The target is a DUF3144 domain-containing protein from Simiduia.

Target sequence: MAQTNDDAFWQLVEQFIERANDAPESLELTEVGGALMVAASRFNAYALAASSIDKASFKDDRDGLLKDYVNQFRSLLADDLEDYANHYKTLIGNTDEAGDA

Starting nanobody, numbered sequentially rather than by an antibody scheme: QWQLVESGGGLVQAGGSLRLSCTASGFTFTRHFYSWYRQTAGNEREWVAYILGGIFMSYAKSVKGRFTISRDNAKNTVYLQMNSLKPEDTAVYYCATRSLLPSAGRELHWGQGTPVTVSS

A model of the two together, with the target as the first chain:
């Protein structure tokens, strides 16, 4: 099986989730989610700025970059929420399914 | 029925350009992650680029600056714009996809491939 940059990307996604799962017990799940959102905002703003040709180009592109980022996250979260709703037992509460088979 | 159909391959002189298309059907286009791969005879498929949504793209070092991946949601189509082509780019190019959904499997699904020949 070929290892690819696709695989590296998805492994990194899982590593972020694992880090969130290892967060201090004093934080509620929603607080951990909030921390992820702030971290994503800060790193992506840095990455977009660093990949711009220069300050003027970055400043001109900011509104479009913001719109694109927000739309992409909204789409991902909306689809993920719907998927959890449609497959709740599989994704969340599969423990009491052990006897159903 | 699930389908990915590549097109746009052909014979081109070194330094030339081609645009490959990958049209998807049988699933929700925007709920998927898309990649291009290429393969020469006797070798494993080599990753070329991926796109997630409209803003996350990545490229293999050998093609960065020459190739651009993009997509058109209205046409359910992913593109690979290949500029400054070299004989080393000669390969069969494959479109591949995987679902973004938490409930779905993680395997790539492949198109049939479109051959590209770059002559010196």
């Amino acid at each position: 099986m070929a290892q690819t940059n696709d695989d590296a990307f998805w492994q990194l996604v899982e590593q972020f989730i694992e880090r969130a799962n290892d967060a201090p017990e004093s934080l509620e799940l929603t607080e951990v989610g909030g921390a992820l959102m702030v971290a994503a905002s800060r790193f992506n703003a840095y990455a977009l700025a660093a990949s711009s040709i220069d300050k003027a180009s970055f400043k001109d592109d900011r509104d479009g970059l913001l719109k694109d980022y927000v739309n992409q996250f909204r789409s991902l979260l909306a689809d993920d929420l719907e998927d959890y709703a449609n497959h709740y037992k599989t994704l969340i509460g599969n423990t009491d399914e052990a006897g159903d088979a | 029925q699930w389908q990915l159909v590549e097109s746009g391959g052909g014979l081109v002189q070194a330094g030339g350009s081609l645009r490959l298309s990958c049209t998807a059907s049988g699933f929700t286009f925007t709920r998927h992650f898309y990649s291009w791969y290429r393969q020469t005879a006797g070798n494993e498929r080599e990753w070329v680029a991926y796109i997630l949504g409209g803003i996350f793209m990545s490229y293999a070092k050998s093609v960065k600056g020459r190739f651009t991946i993009s997509r058109d949601n209205a046409k359910n189509t992913v593109y690979l714009q290949m500029n400054s082509l070299k004989p080393e780019d000669t390969a069969v190019y494959y479109c591949a996809t995987r679902s973004l959904l938490p409930s779905a499997g993680r395997e790539l699904h492949w198109g049939q491939g479109t051959p590209v020949t770059v002559s010196s």

All structures and binding effects here are model predictions, and experiments might show something different.

## Variant 1

Q: The binder's F33, in CDR1, rests against target D6, F9 and W10. What does F33E do?

A: The variant is predicted to bind much more weakly than the start, with no reliable pose. Glutamate probably sacrifices aromatic packing while placing a negative charge beside target D6.

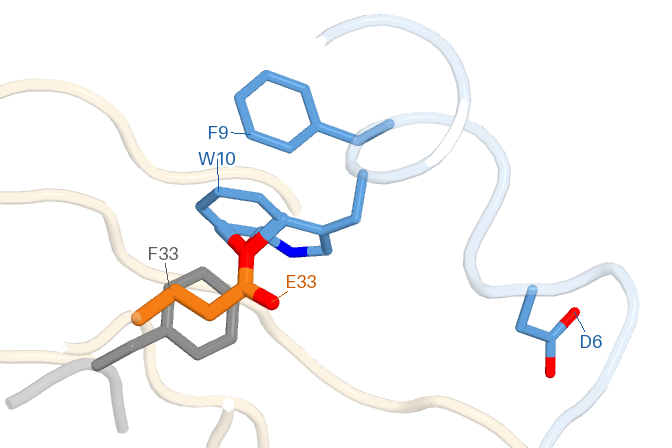
F33E near target D6, F9 and W10, with the old side chain gray, the new one orange and target residues blue. Dashes in these pictures mark polar contacts in a single prediction; the text counts only contacts that most of the models share.

## Variant 2

Q: Binder I55 contacts target D68, Y69 and Q72, while binder R98 lies against target W10. How does I55L+R98G fare?

A: It is predicted to bind much more weakly and cannot be placed confidently. Glycine may leave target W10 uncovered, but this pair alone cannot show which mutation is responsible.

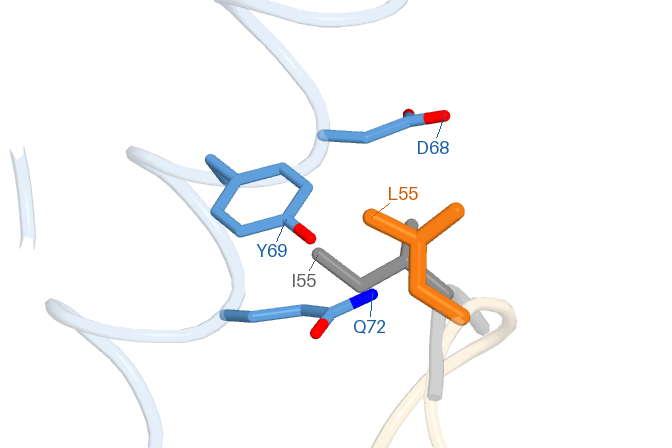
I55L beside target D68, Y69 and Q72.

## Variant 3

Q: Binder L108, in CDR3, only grazes target D6. What follows from L108K?

A: Predicted to bind much more tightly, this variant becomes the current lead. Binder K108 and R98 both gain salt bridges to target D7, and binder W47 trades its hydrogen bond to target D6 for packing. Lysine likely suits this acidic patch better than leucine does.

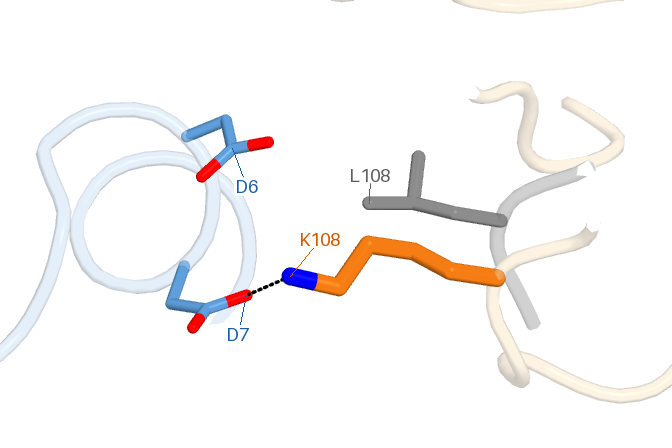
L108K beside target D6 and D7.

## Variant 4

Q: Binder R98 now pairs with target D7 as well as touching W10. What happens with R98W?

A: The variant is predicted to bind much more weakly than the current lead. Tryptophan still meets target W10, as binder R106 now does, but the salt bridge goes and binder S103 loses contact with target L91. The site may prefer a flexible, positive side chain to a rigid ring.

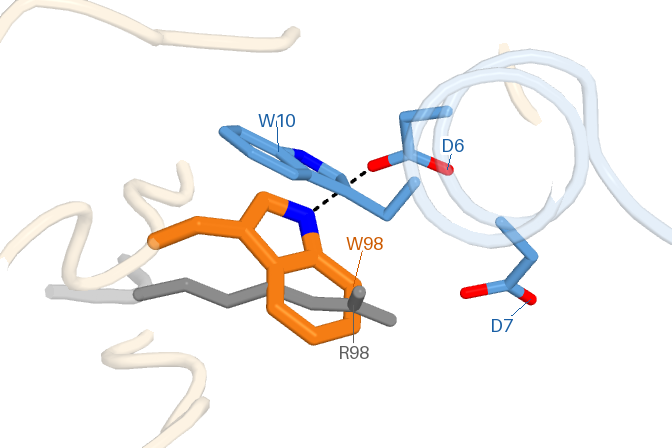
R98W with target D6, D7 and W10.

## Variant 5

Q: Binder L100, in CDR3, also leans on target W10. Does L100I matter?

A: Yes, it is predicted to bind more tightly, and L100I joins L108K in the current lead. Isoleucine touches the same tryptophan, so the contacts do not explain the gain, though its branching may fit the ring better.

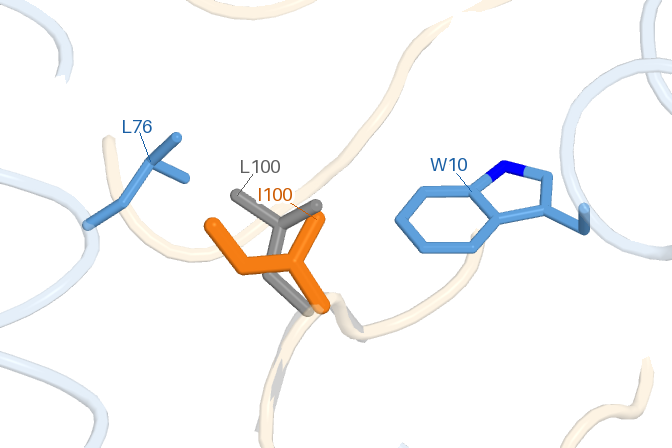
L100I near target W10 and L76.

## Variant 6

Q: Binder G54, in CDR2, makes a backbone hydrogen bond to target Q72. What is the effect of G54N?

A: Predicted binding is about the same, so the current lead stays. The bond persists, presumably because it needs no particular side chain.

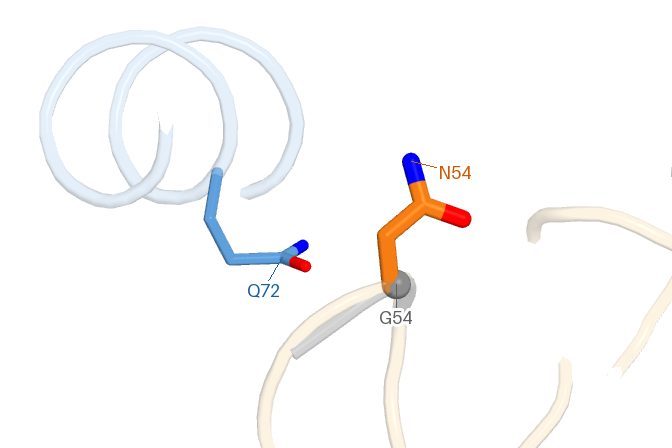
G54N beside target Q72.

## Variant 7

Q: Binder I100 touches target W10. Binder S103 hydrogen-bonds to target D83 through both backbone and side chain, and contacts target H87 and L91. What about I100V+S103R?

A: This pair is predicted to bind much more weakly, and no dependable pose emerges. Valine may offer too little packing, or arginine may crowd the serine's site.

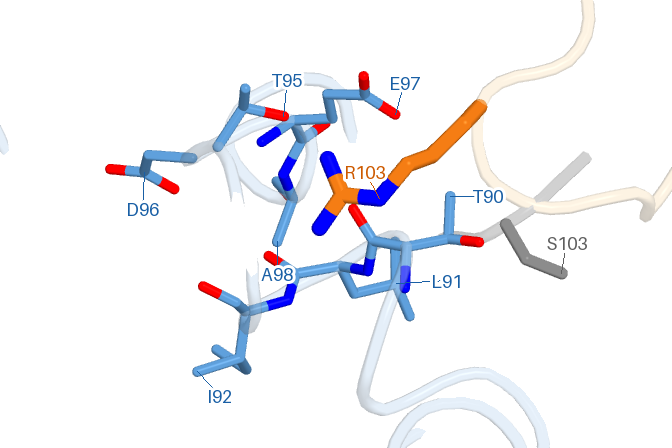
S103R laid onto the earlier design's pose, near target T90, L91, I92 and T95 to A98.

## Variant 8

Q: Binder G54 holds target Q72 through its backbone. How does G54L compare?

A: It is predicted to bind about as tightly and is not kept. The backbone bond survives, and binder R106 adds packing against target E14. The position appears to have room for a larger residue.

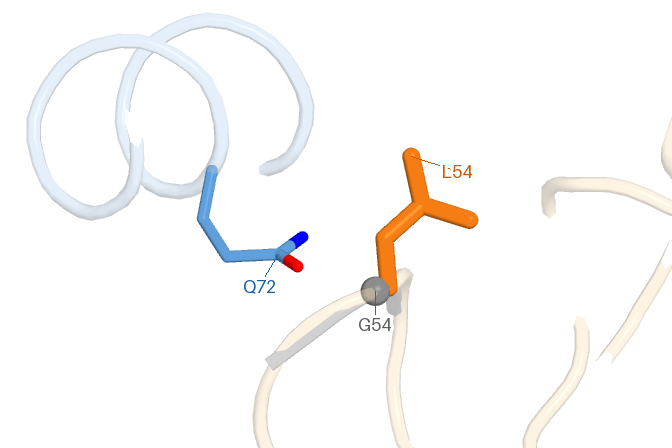
G54L beside target Q72.

## Variant 9

Q: Binder F33 sits against target D6, F9 and W10, while binder G53 scarcely reaches target Q72. What comes of F33Y+G53Q?

A: The variant is predicted to bind much more weakly, with its placement uncertain. Both mutations add bulk, and either the hydroxyl or the loss of a flexible glycine could spoil the fit.

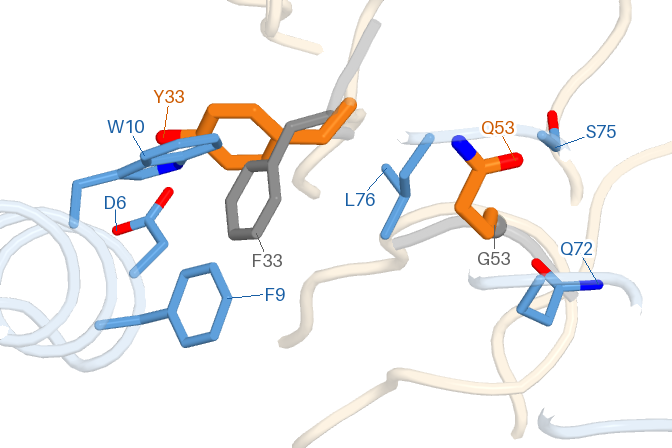
F33Y+G53Q among target D6, F9, W10, Q72, S75 and L76.

## Variant 10

Q: Binder S103 bonds to target D83 and nestles by H87 and L91. What does S103R do alone?

A: Even alone, it is predicted to bind much more weakly and lacks a reliable pose, which could account for variant 7. Despite its complementary charge, arginine is probably too long to reproduce serine's close hydrogen bonding.

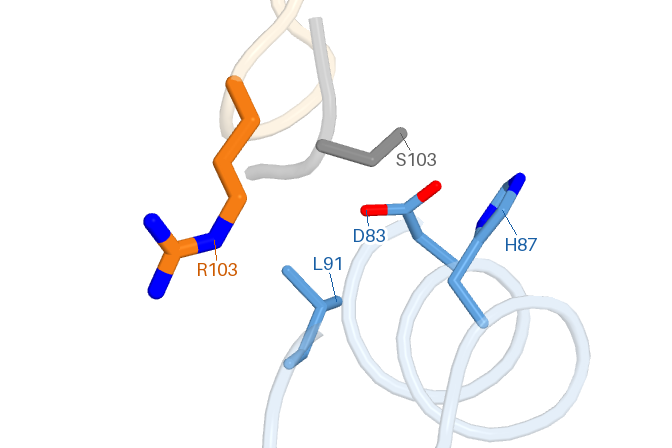
S103R with target D83, H87 and L91.

## Variant 11

Q: The ring of binder F33 meets target D6, F9 and W10. How does F33V fare?

A: It is predicted to bind much more weakly, without a trustworthy pose. Since both valine and glutamate do poorly, the site likely needs the broad ring, and hydrophobicity alone seems insufficient.

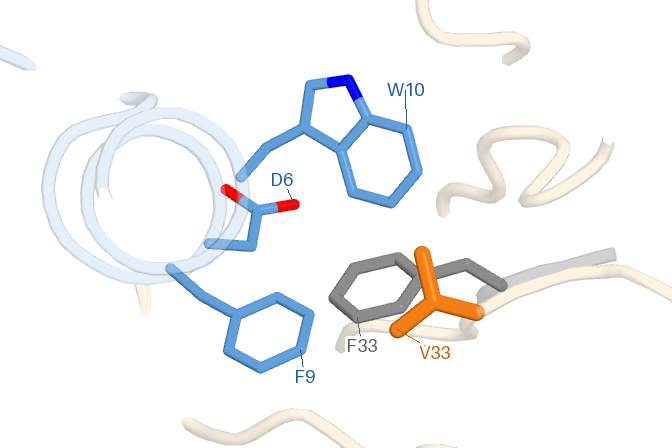
F33V near target D6, F9 and W10.

## Variant 12

Q: Binder R31, in CDR1, forms salt bridges with target D79 and E82, and binder I55 contacts target D68, Y69 and Q72. What does R31K+I55L change?

A: Predicted binding holds about level, and the current lead stands. Lysine loses the bridge to target D79 but still touches it and pairs with E82, while leucine keeps isoleucine's contacts. Both seem to preserve enough of the original chemistry.

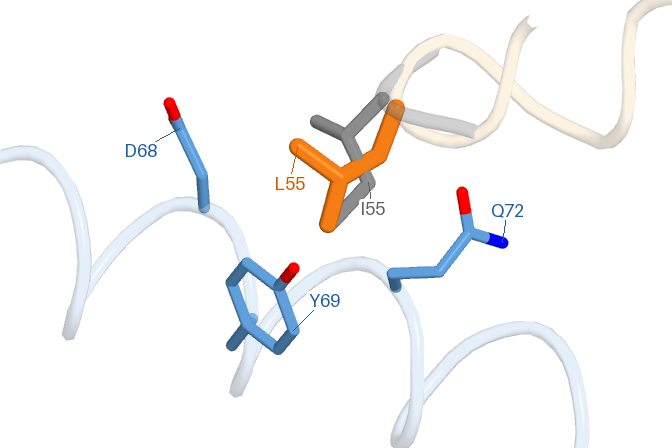
I55L with target D68, Y69 and Q72.

## Variant 13

Q: Binder I55, in CDR2, lies along target D68, Y69 and Q72. What does I55L do by itself?

A: It is predicted to bind about equally well and is not carried forward. Its contacts are unchanged. This tolerance points to R98G as the likely problem in variant 2, although that variant comes from an earlier lead.

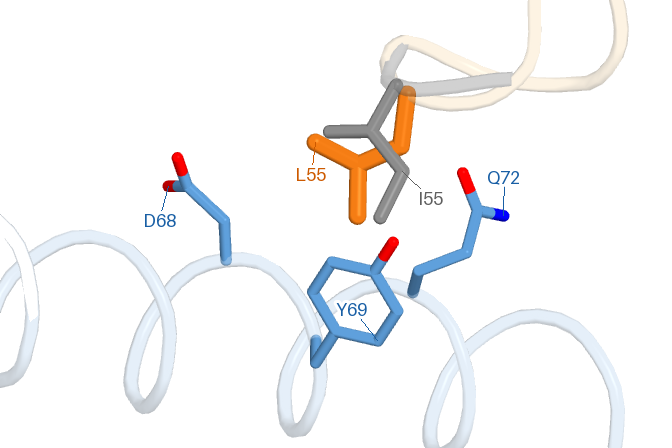
I55L against target D68, Y69 and Q72.

## Variant 14

Q: Binder Y50 touches target N5, D6 and F9, and the backbone of binder G54 bonds to target Q72. How does Y50F+G54N compare?

A: Predicted binding is essentially unchanged, and neither mutation is kept. Both positions retain their contacts, though binder R98 loses its bridge to target D7. That bridge and the tyrosine hydroxyl both appear dispensable, so R98W probably costs more than the bridge alone.

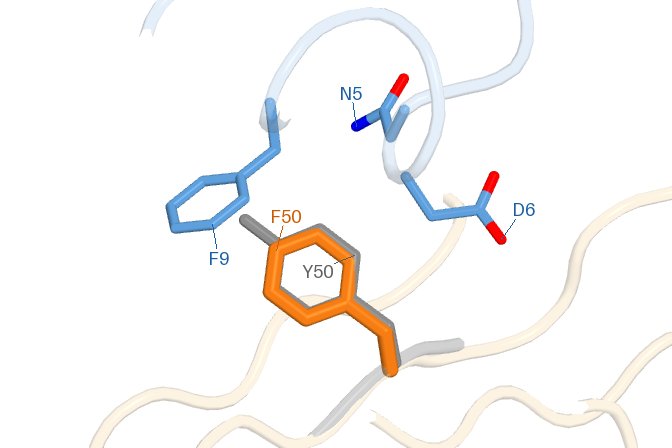
Y50F near target N5, D6 and F9.

## Variant 15

Q: Binder L52, in CDR2, presses against target F9. What is the result of L52V?

A: The variant is predicted to bind much more weakly. Valine still touches target F9, so the contacts leave the drop unexplained. Its shorter side chain may cover the ring less fully.

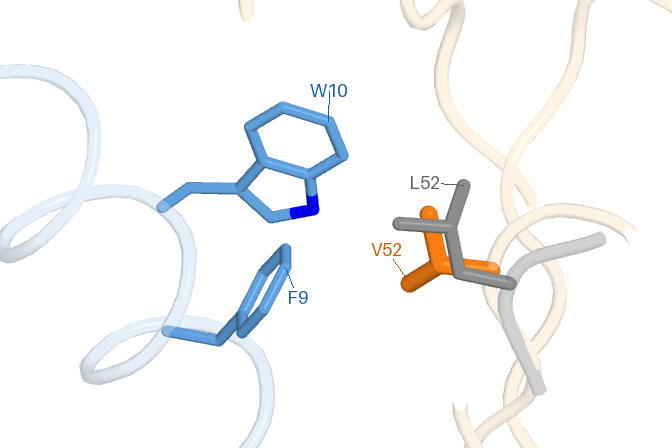
L52V beside target F9 and W10.

## Variant 16

Q: Binder I55 meets target D68, Y69 and Q72, while binder S103 engages target D83, H87 and L91. What happens with I55E+S103T?

A: The pair is predicted to bind much more weakly and has no convincing pose. Glutamate may be repelled by target D68, or threonine's extra methyl may crowd its site, but neither mutation is tested alone.

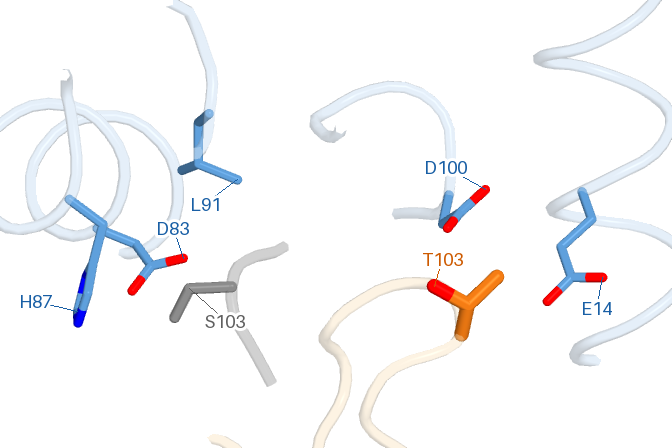
S103T laid onto the earlier design's pose, with target E14, D83, H87, L91 and D100.

## Variant 17

Q: Binder G54 bonds to target Q72, and binder R106, in CDR3, forms a salt bridge with target E14. What does G54E+R106K do?

A: This variant is predicted to bind more tightly, and both mutations enter the current lead. Both interactions persist, while binder R98 loses its bridge to target D7. The contacts do not explain the gain, and neither mutation can be credited separately.

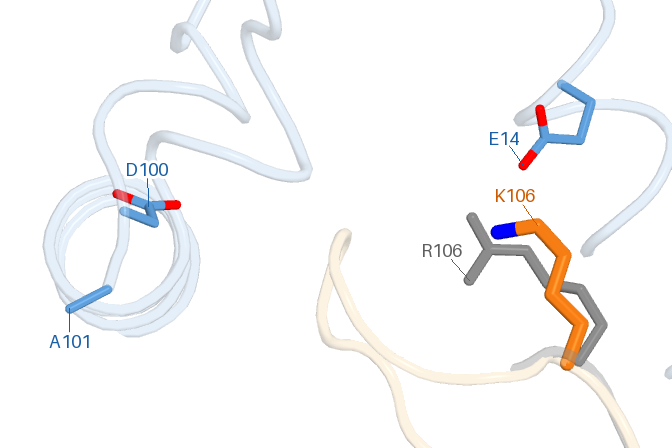
R106K near target E14, D100 and A101.

## Variant 18

Q: Binder R31 pairs with target D79 and E82. How does R31K fare alone?

A: It is predicted to bind about as tightly as the current lead, so arginine stays. Lysine touches target D79 and bridges only to E82, suggesting that one salt bridge suffices here.

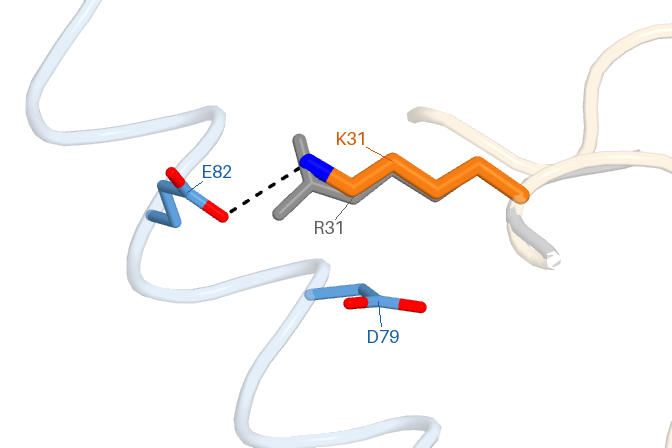
R31K beside target D79 and E82.

## What the predictions favor

The best design overall carries G54E+L100I+R106K+L108K and is predicted to bind much more tightly than the start, with a confidently modelled interface.

Final sequence: QWQLVESGGGLVQAGGSLRLSCTASGFTFTRHFYSWYRQTAGNEREWVAYILGEIFMSYAKSVKGRFTISRDNAKNTVYLQMNSLKPEDTAVYYCATRSILPSAGKEKHWGQGTPVTVSS

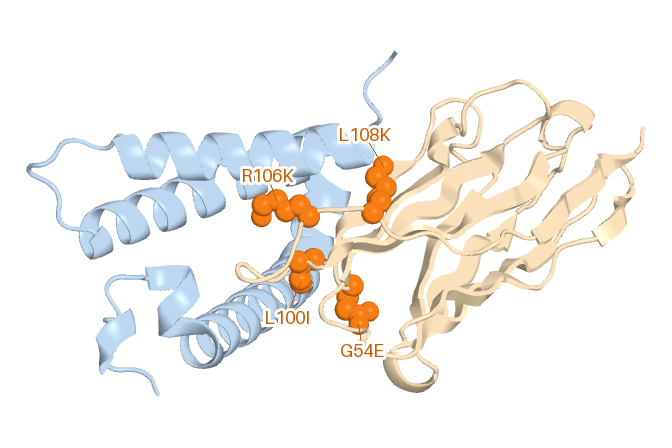
The final complex, with the target pale blue, the binder pale orange and side chains that differ from the start as orange spheres.

The predictions favor closely fitted packing around target F9 and W10. On the binder, that means phenylalanine at 33, leucine at 52, arginine at 98, isoleucine at 100, and tyrosine or phenylalanine at 50.

They also favor positive charges facing the target's acidic residues. Binder K108 gives the largest predicted gain and bridges to both target D6 and D7 in the final model. Lysine or arginine at binder positions 31 and 106 pairs with target E82 and E14, respectively. Hydrogen bonds complete the interface, from binder S35 and Y37 to target D6 and from the small binder S103 to target D83.

Binder position 54 tolerates varied side chains, and 55 accepts isoleucine or leucine. The binder changes to avoid, according to the predictions, are removing the ring at 33, shortening 52, putting tryptophan or probably glycine at 98, and placing a residue as large as arginine at 103.